User: What is the target, and where is its site?

Expert: It is the very short patch repair endonuclease from Rhodanobacter, possibly a single domain of it. The site spans loops and helices that mix aromatic and charged side chains.

User: These are the sequences.

Target: MADTLSREQRSMAMSRIRSRDTTPELLVRRAFWSEGLRFRLHARNLPGRPDIVLRRWNAAVFVHGCFWHRHEGCPLFRLPATRPEFWEPKLQANQRRDARAIHELSEAGWRVLVVWECALKWDVEVAGAQAVSWIRRQSGSAELLRSGSSIVMNPLVPES

Starting 85-residue minibinder: MSKEEKLAGVAEVADLIRAMAKFGPQLMSEKKVEKLAEKIGISAEELREDLEAFYRAMRGTSDPEDREEKIAEYMKPLEEYVLKR

Co-folded model of the target and the binder:
């Protein structure tokens, strides 16, 4: 295997790769910003400390990594093979904390959107567009996820 | 190893996790993981897998305070596990 790149050229190539490896939260923020939505970040005074808050739209947005938030049935969620007695209870506690925060926000009159990492990784443009549409349509609380080869939006709180 | 030395090793693990969050998991070297694992009294395989899993956990946010909370939530049980041994 011939190495045709200098050390400096290889470093520059790796830098470009790293600059394109954007976290899920930043992807959602970019979609909102590009559509002219105004928001605040990391509201410490709201249940669950939503990642993005759009007060004009009465919307609280969580951007969930599929591992940390134990996204069941998702290819991005895998329980580690080592120390499952630590990881499983921790991830389950995270799920319960998430559910409690969503409930408390709903009780306080907020619309909640959960944007899952899997949706953003599958098709960031479609996921972003659907999140923006959800904000503007003033739809009820929902989650945005990948299902098979599609981005889908499901309600978080069952309708009557 | 003394309790203080183990706790210093745990603090070094937290520093490595912070660096990996900023620069990526490839920053972690085999020798560094082996040295830290020995210092805190767990296998290198256990430590490496925890570091990789925790890196995945931190990819979900860019908020420094949220990242520090995740690190703290992980480091407390690791500290207890290490001191038990």
């Amino acid at each position: 295997m011939a190495d045709t790149l200098s050390r400096e050229q290889r470093s520059m190539a790796m830098s470009r790769i790293r600059s394109r490896d954007t976290t899920p939260e930043l992807l959602v923020r970019r979609a909102f910003w590009s559509e002219g939505l105004r928001f605040r970040l990391h509201a410490r005074n709201l249940p669950g400390r939503p990642d993005i808050v759009l007060r004009r739209w009465n919307a609280a947005v969580f951007v969930h990594g599929c591992f940390w938030h134990r996204h069941e049935g998702c290819p991005l969620f895998r329980l580690p093979a080592t120390r499952p007695e630590f990881w499983e209870p921790k991830l389950q506690a995270n799920q319960r904390r998430d559910a409690r925060a969503i409930h408390e926000l709903s009780e306080a009159g907020w619309r909640v959107l959960v944007v899952w990492e899997c949706a953003l990784k599958w098709d960031v443009e479609v996921a972003g567009a659907q999140a923006v549409s959800w904000i503007r349509r003033q739809s009820g609380s929902a989650e945005l996820l990948r299902s098979g080869s599609s981005i889908v939006m499901n309600p978080l709180v069952p309708e009557s | 190893m003394s309790k203080e030395e183990k706790l210093a090793g745990v603090a070094e693990v937290a520093d490595l996790i912070r660096a990996m969050a900023k620069f990526g998991p490839q920053l972690m070297s085999e020798k560094k993981v082996e040295k830290l694992a020995e210092k805190i009294g767990i296998s290198a395989e256990e430590l490496r897998e925890d570091l990789e899993a925790f890196y995945r956990a931190m990819r979900g946010t860019s908020d420094p305070e949220d990242r520090e909370e995740k690190i703290a939530e992980y480091m407390k049980p690791l500290e207890e596990y290490v001191l038990k041994r």

How do they meet?

Expert: The binder uses helices 3 and 4 and the loop between them. All structures and binding effects here are computed estimates, untested by experiment. Each trial mutates the baseline, the best binder so far.

User: Indicate whether p.Glu73Leu/p.Tyr74His raises, lowers, or preserves predicted binding.

Expert: Lowers it sharply. In helix 4, Glu73 forms salt bridges with target Lys90 and Arg97, while Tyr74 rests against target Phe86 and Trp87. Leucine has no charge and histidine offers less hydrophobic surface, so either could matter. The variant has no reliable pose.

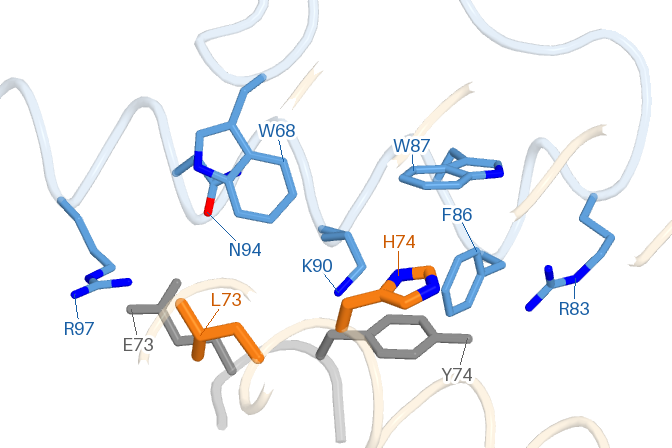
p.Glu73Leu/p.Tyr74His near target Phe86, Trp87, Lys90 and Arg97, with old side chains gray, new ones orange and target residues blue. Each close-up shows one of several predicted models, with close polar atoms joined by dashes; the text follows the consensus of the predictions, so the two can differ.

User: Briefly: p.Ala53Asp/p.Asp63Asn/p.Glu73Lys and binding?

Expert: Predicted to impair it severely, leaving the pose uncertain. Ala53, in helix 3, sits against target Phe67, Pro80 and Trp87, probably a poor home for a charge. The loop's Asp63 gives up the charge that pairs with target Arg44, and Lys73 may repel target Lys90.

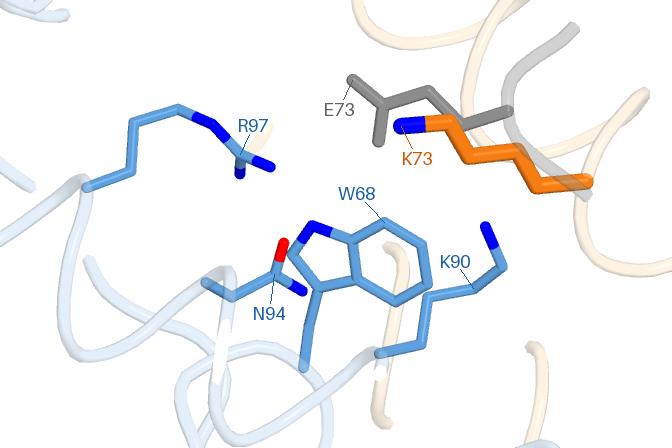
p.Glu73Lys with target Trp68, Lys90 and Arg97.

User: Any binding penalty from p.Glu49Lys/p.Arg59Phe/p.Tyr74Glu?

Expert: Yes, a large predicted penalty, with no dependable pose. In helix 3, Glu49 hydrogen-bonds to target Ala81 and Thr82, which lysine may not reproduce. Phe59 removes a positive charge near target Lys121, but Glu74 puts an acid where tyrosine meets aromatic rings, a plausible cost.

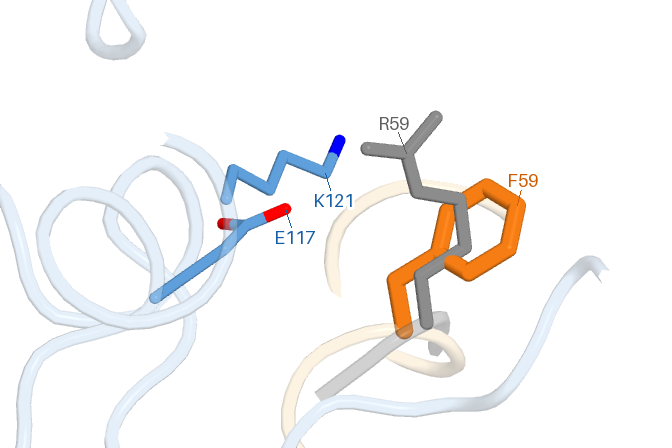
p.Arg59Phe laid onto the earlier pose, with target Glu117 and Lys121.

User: Does p.Glu46Pro/p.Glu73Leu raise, lower, or preserve binding?

Expert: The prediction falls steeply, and the pose is unresolved. Glu46 only grazes target Thr82 and Arg83, but proline could distort helix 3. Leu73 again cannot form glutamate's salt bridges.

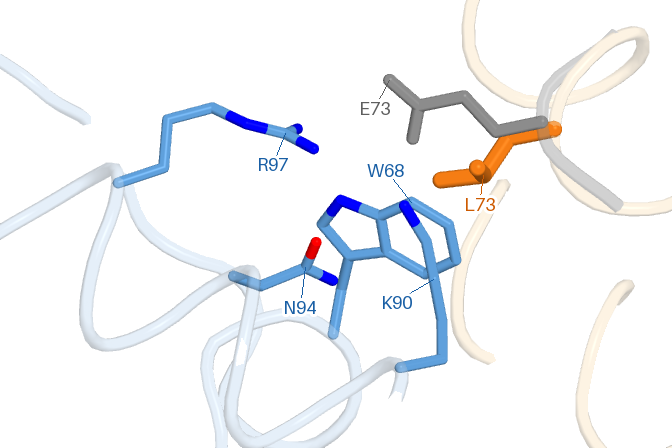
p.Glu73Leu laid onto the earlier pose, with target Lys90 and Arg97.

User: Briefly: p.Glu49Asp/p.Asp50Glu/p.Ala57Ser and binding?

Expert: Greatly impairs it in the model, with no trustworthy pose. Binder Asp50 pairs with target Arg83 and hydrogen-bonds to target Trp87. Swapping the acids at 49 and 50 keeps their charge but may spoil their reach. Serine also adds polarity where Ala57 meets target Phe67 and Trp68.

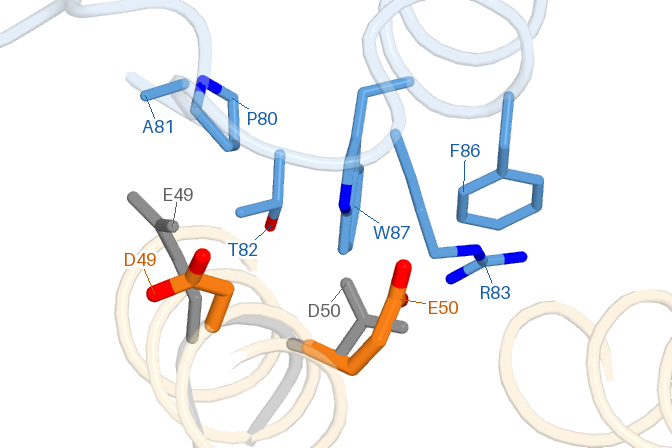
p.Glu49Asp/p.Asp50Glu laid onto the earlier pose, with target Ala81, Thr82, Arg83 and Trp87.

User: Any binding penalty from p.Glu46Gln/p.Asp63Gln?

Expert: Yes, a predicted penalty, and an uncertain pose. Both mutations neutralize acids. Glu46 makes little contact, whereas Asp63 touches target His42 and pairs with target Arg44, so losing that salt bridge may matter in this pose.

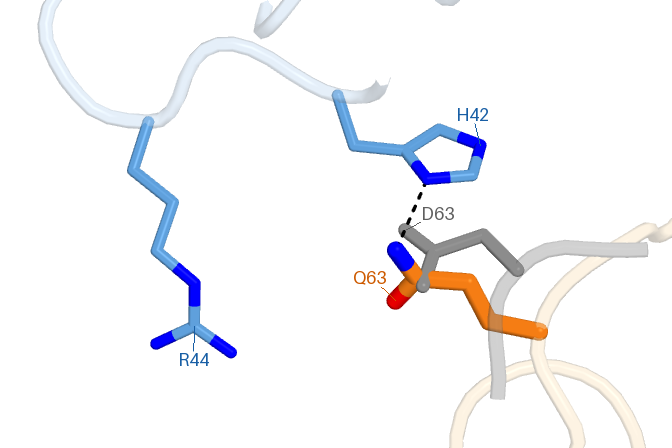
p.Asp63Gln with target His42 and Arg44.

User: Indicate what p.Glu49His/p.Arg59Thr/p.Gly60Phe does to binding.

Expert: Raises predicted binding greatly, and the pose shifts. His49 lies against target Arg78, Pro80 and Ala81 and hydrogen-bonds to the backbone of target Leu79. Binder Asp50 leaves target Arg83 and Trp87 and takes over Glu49's hydrogen bonds to target Ala81 and Thr82.

Thr59 replaces a like-charge encounter with target Lys121 by a hydrogen bond. In the loop, where glycine offers almost no contact, Phe60 nestles against target Pro24, His64, Gly65 and Glu117. Any of these could contribute, and all are carried into the new baseline.

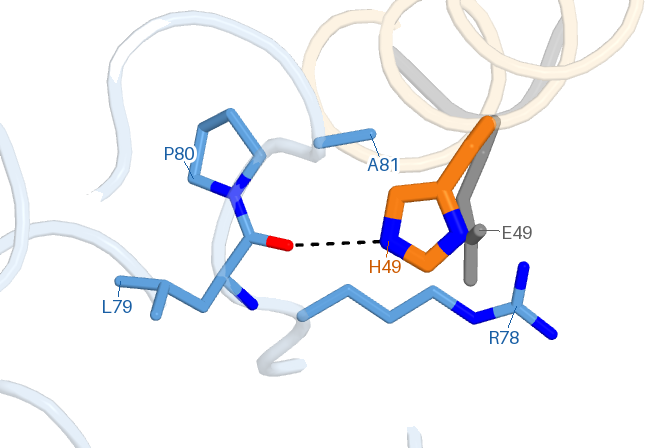
p.Glu49His, with the old binder laid onto the new pose, beside target Arg78, Leu79, Pro80 and Ala81.

User: Briefly: p.Asp50Trp/p.Lys70Arg and binding?

Expert: Expected to impair it badly, with no convincing pose. Tryptophan is bulky and probably cannot replace Asp50's hydrogen bonds to the target backbone. Arginine keeps the charge of helix 4's Lys70 but could fit differently against target Trp68.

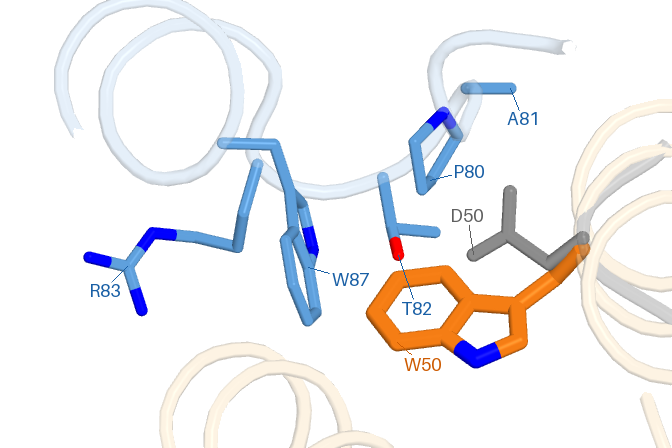
p.Asp50Trp laid onto the earlier pose, with target Pro80, Ala81 and Thr82.

User: Any binding penalty from p.Asp50Gln/p.Ala53Leu/p.Glu73Lys?

Expert: Yes, a heavy one is predicted, with no reliable pose. Glutamine lengthens and neutralizes Asp50, and leucine may crowd Ala53's spot beside target Arg78. Glu73, here resting on target Trp68, reverses charge near a basic part of the target.

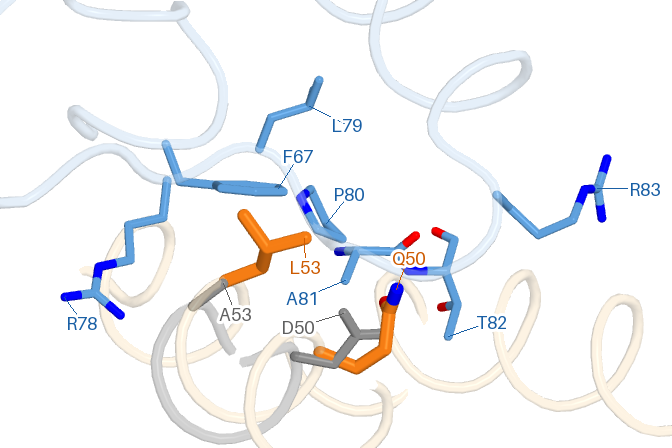
p.Asp50Gln/p.Ala53Leu laid onto the earlier pose, with target Phe67, Arg78, Ala81 and Thr82.

User: Does p.Thr61Ser/p.Ser62Gly/p.Asp63Asn raise, lower, or preserve binding?

Expert: Roughly preserves it in the prediction, so the baseline stays. Thr61 and Ser62 only skim target Thr23, and their replacements make no lasting contact. Asp63 has no partner in the shifted pose, which probably makes its charge dispensable; Asn63 merely brushes target Thr23.

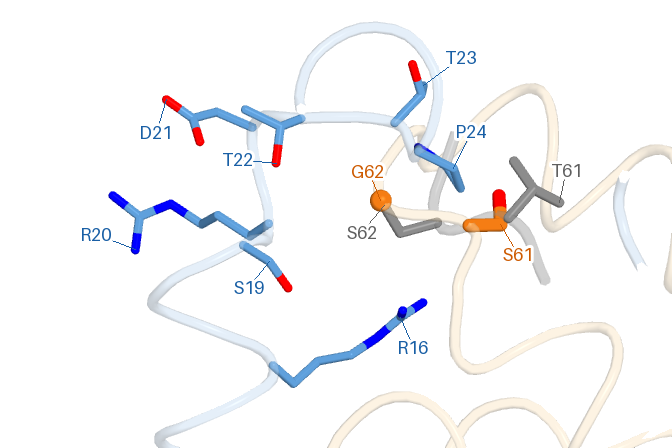
p.Thr61Ser/p.Ser62Gly with target Asp21, Thr23 and Pro24.

User: Briefly: p.Phe54Trp/p.Tyr74Met and binding?

Expert: Improves predicted binding, and both are kept. In helix 3, Phe54 packs against target Pro80 and Trp87, which Trp54 touches only lightly. Met74 retains contact with target Trp68 and Trp87 but loses tyrosine's hydrogen bond and its contact with target Phe67. Flexible methionine may suit the rings, but the contacts do not explain the gain.

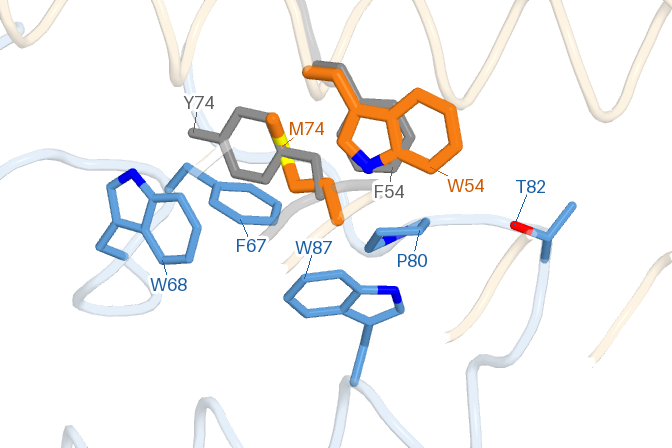
p.Phe54Trp/p.Tyr74Met with target Phe67, Trp68, Pro80 and Trp87.

User: Any binding penalty from p.Ala53Phe/p.Arg56Glu/p.Glu73Asp?

Expert: Yes, the model predicts one. Phe53 adds packing on target Phe67, Arg78 and Pro80, but binder His49 loses its hold on target Arg78 and Leu79, perhaps through crowding. Glu56, in helix 3, gives up arginine's contact with target Leu76. The shorter Asp73 loses glutamate's salt bridge to target Lys90.

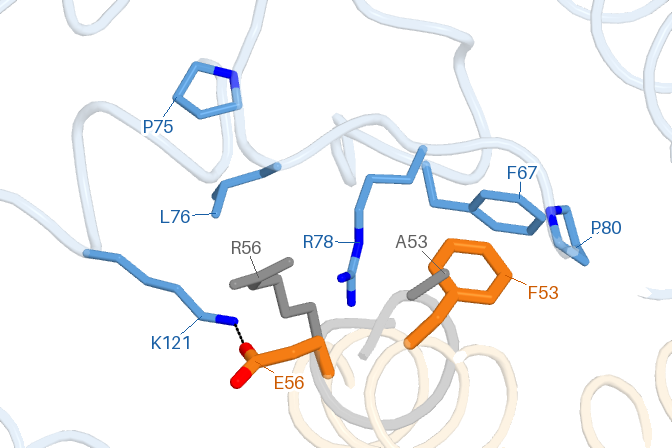
p.Ala53Phe/p.Arg56Glu with target Phe67, Leu76, Arg78 and Lys121.

User: Indicate how p.Asp50Glu/p.Met74Ile/p.Glu80Asp affects binding.

Expert: Lowers predicted binding, and the pose moves. Glu50 pairs with target Arg83 but loses aspartate's hydrogen bonds to target Ala81 and Thr82. Asp80, in helix 4, drops glutamate's salt bridge to that arginine, and binder His49 loses its backbone hydrogen bond. Ile74 keeps methionine's contacts and adds target Phe86, so the polar losses seem the likelier cause.

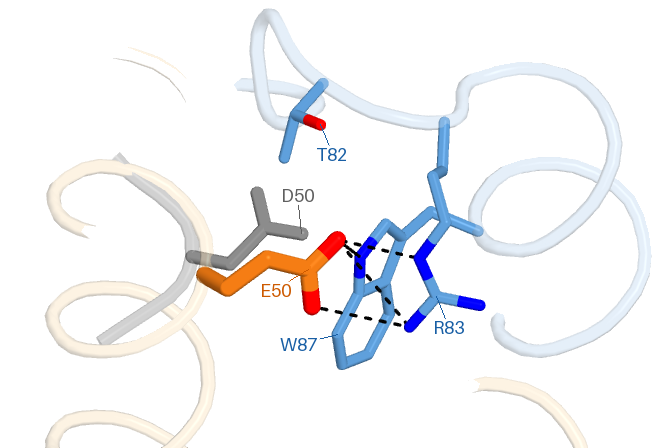
p.Asp50Glu, with the old binder laid onto the new pose, beside target Thr82, Arg83 and Trp87.

User: Briefly: p.His49Glu/p.Ala72Lys and binding?

Expert: Impairs it, by prediction. The restored Glu49 only grazes target Arg78 and Ala81, without histidine's packing or its hydrogen bond to target Leu79. Position 72 in helix 4 makes no steady contact either way, which points to the lost histidine without proving it.

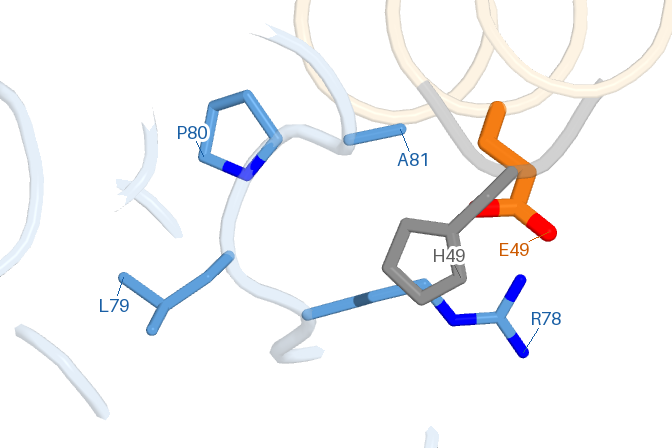
p.His49Glu with target Arg78, Leu79, Pro80 and Ala81.

User: Any binding penalty from p.Ala53Val/p.Ser62Arg/p.Pro64Glu?

Expert: None; a bonus is predicted, and all are kept. Val53 turns alanine's glancing contact with target Phe67 and Arg78 into packing. Where serine hardly reaches the target, Arg62 forms salt bridges with target Glu25 and Asp51 and hydrogen-bonds to target His42. Position 64, in helix 4, stays off the interface. The individual contributions are not separated.

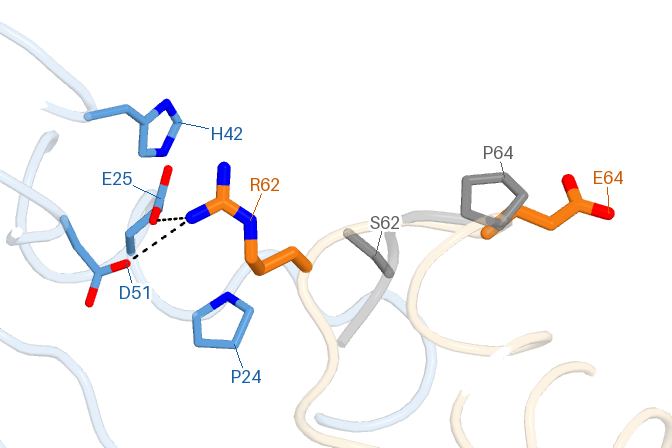
p.Ser62Arg/p.Pro64Glu, with the old binder laid onto the new pose, beside target Glu25, His42 and Asp51.

User: Which design is best overall?

Expert: This latest baseline, predicted to bind far better than the start, with a confidently modeled interface.

Final binder: MSKEEKLAGVAEVADLIRAMAKFGPQLMSEKKVEKLAEKIGISAEELRHDLEVWYRAMTFTRDEEDREEKIAEMMKPLEEYVLKR

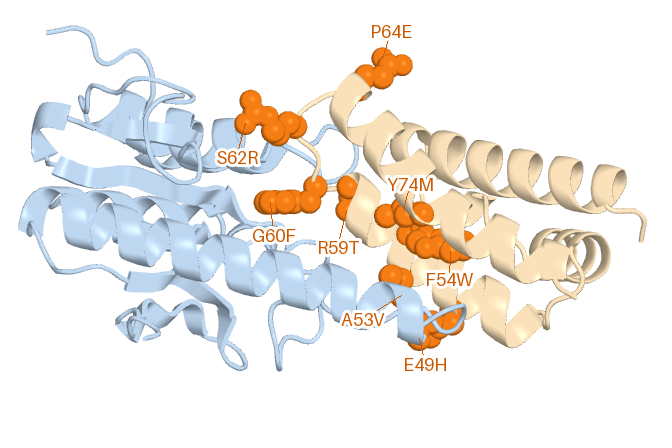
The final complex, target pale blue and binder pale orange, with side chains that differ from the start as orange spheres.

User: What does this target want from a binder?

Expert: The predictions favor histidine at binder position 49 and a short acid at 50, both hydrogen-bonding to the backbone of the target's Leu79–Thr82 loop. They favor compact nonpolar residues at 53 and 57 against target Phe67, and methionine at 74 against target Trp68 and Trp87, alongside binder Trp54. Binder Phe60 supplies a ring beside target Pro24 and His64.

Around these, the favored polar partners are binder Thr59 for target Lys121, binder Arg62 for target Glu25 and Asp51, and binder glutamates 73 and 80 for target Lys90 and Arg83.

The models suggest avoiding replacement of binder Asp50 or Glu73, charge or large side chains at 53, and strongly polar residues at 74. These mutations all come in combinations, so each preference remains an inference.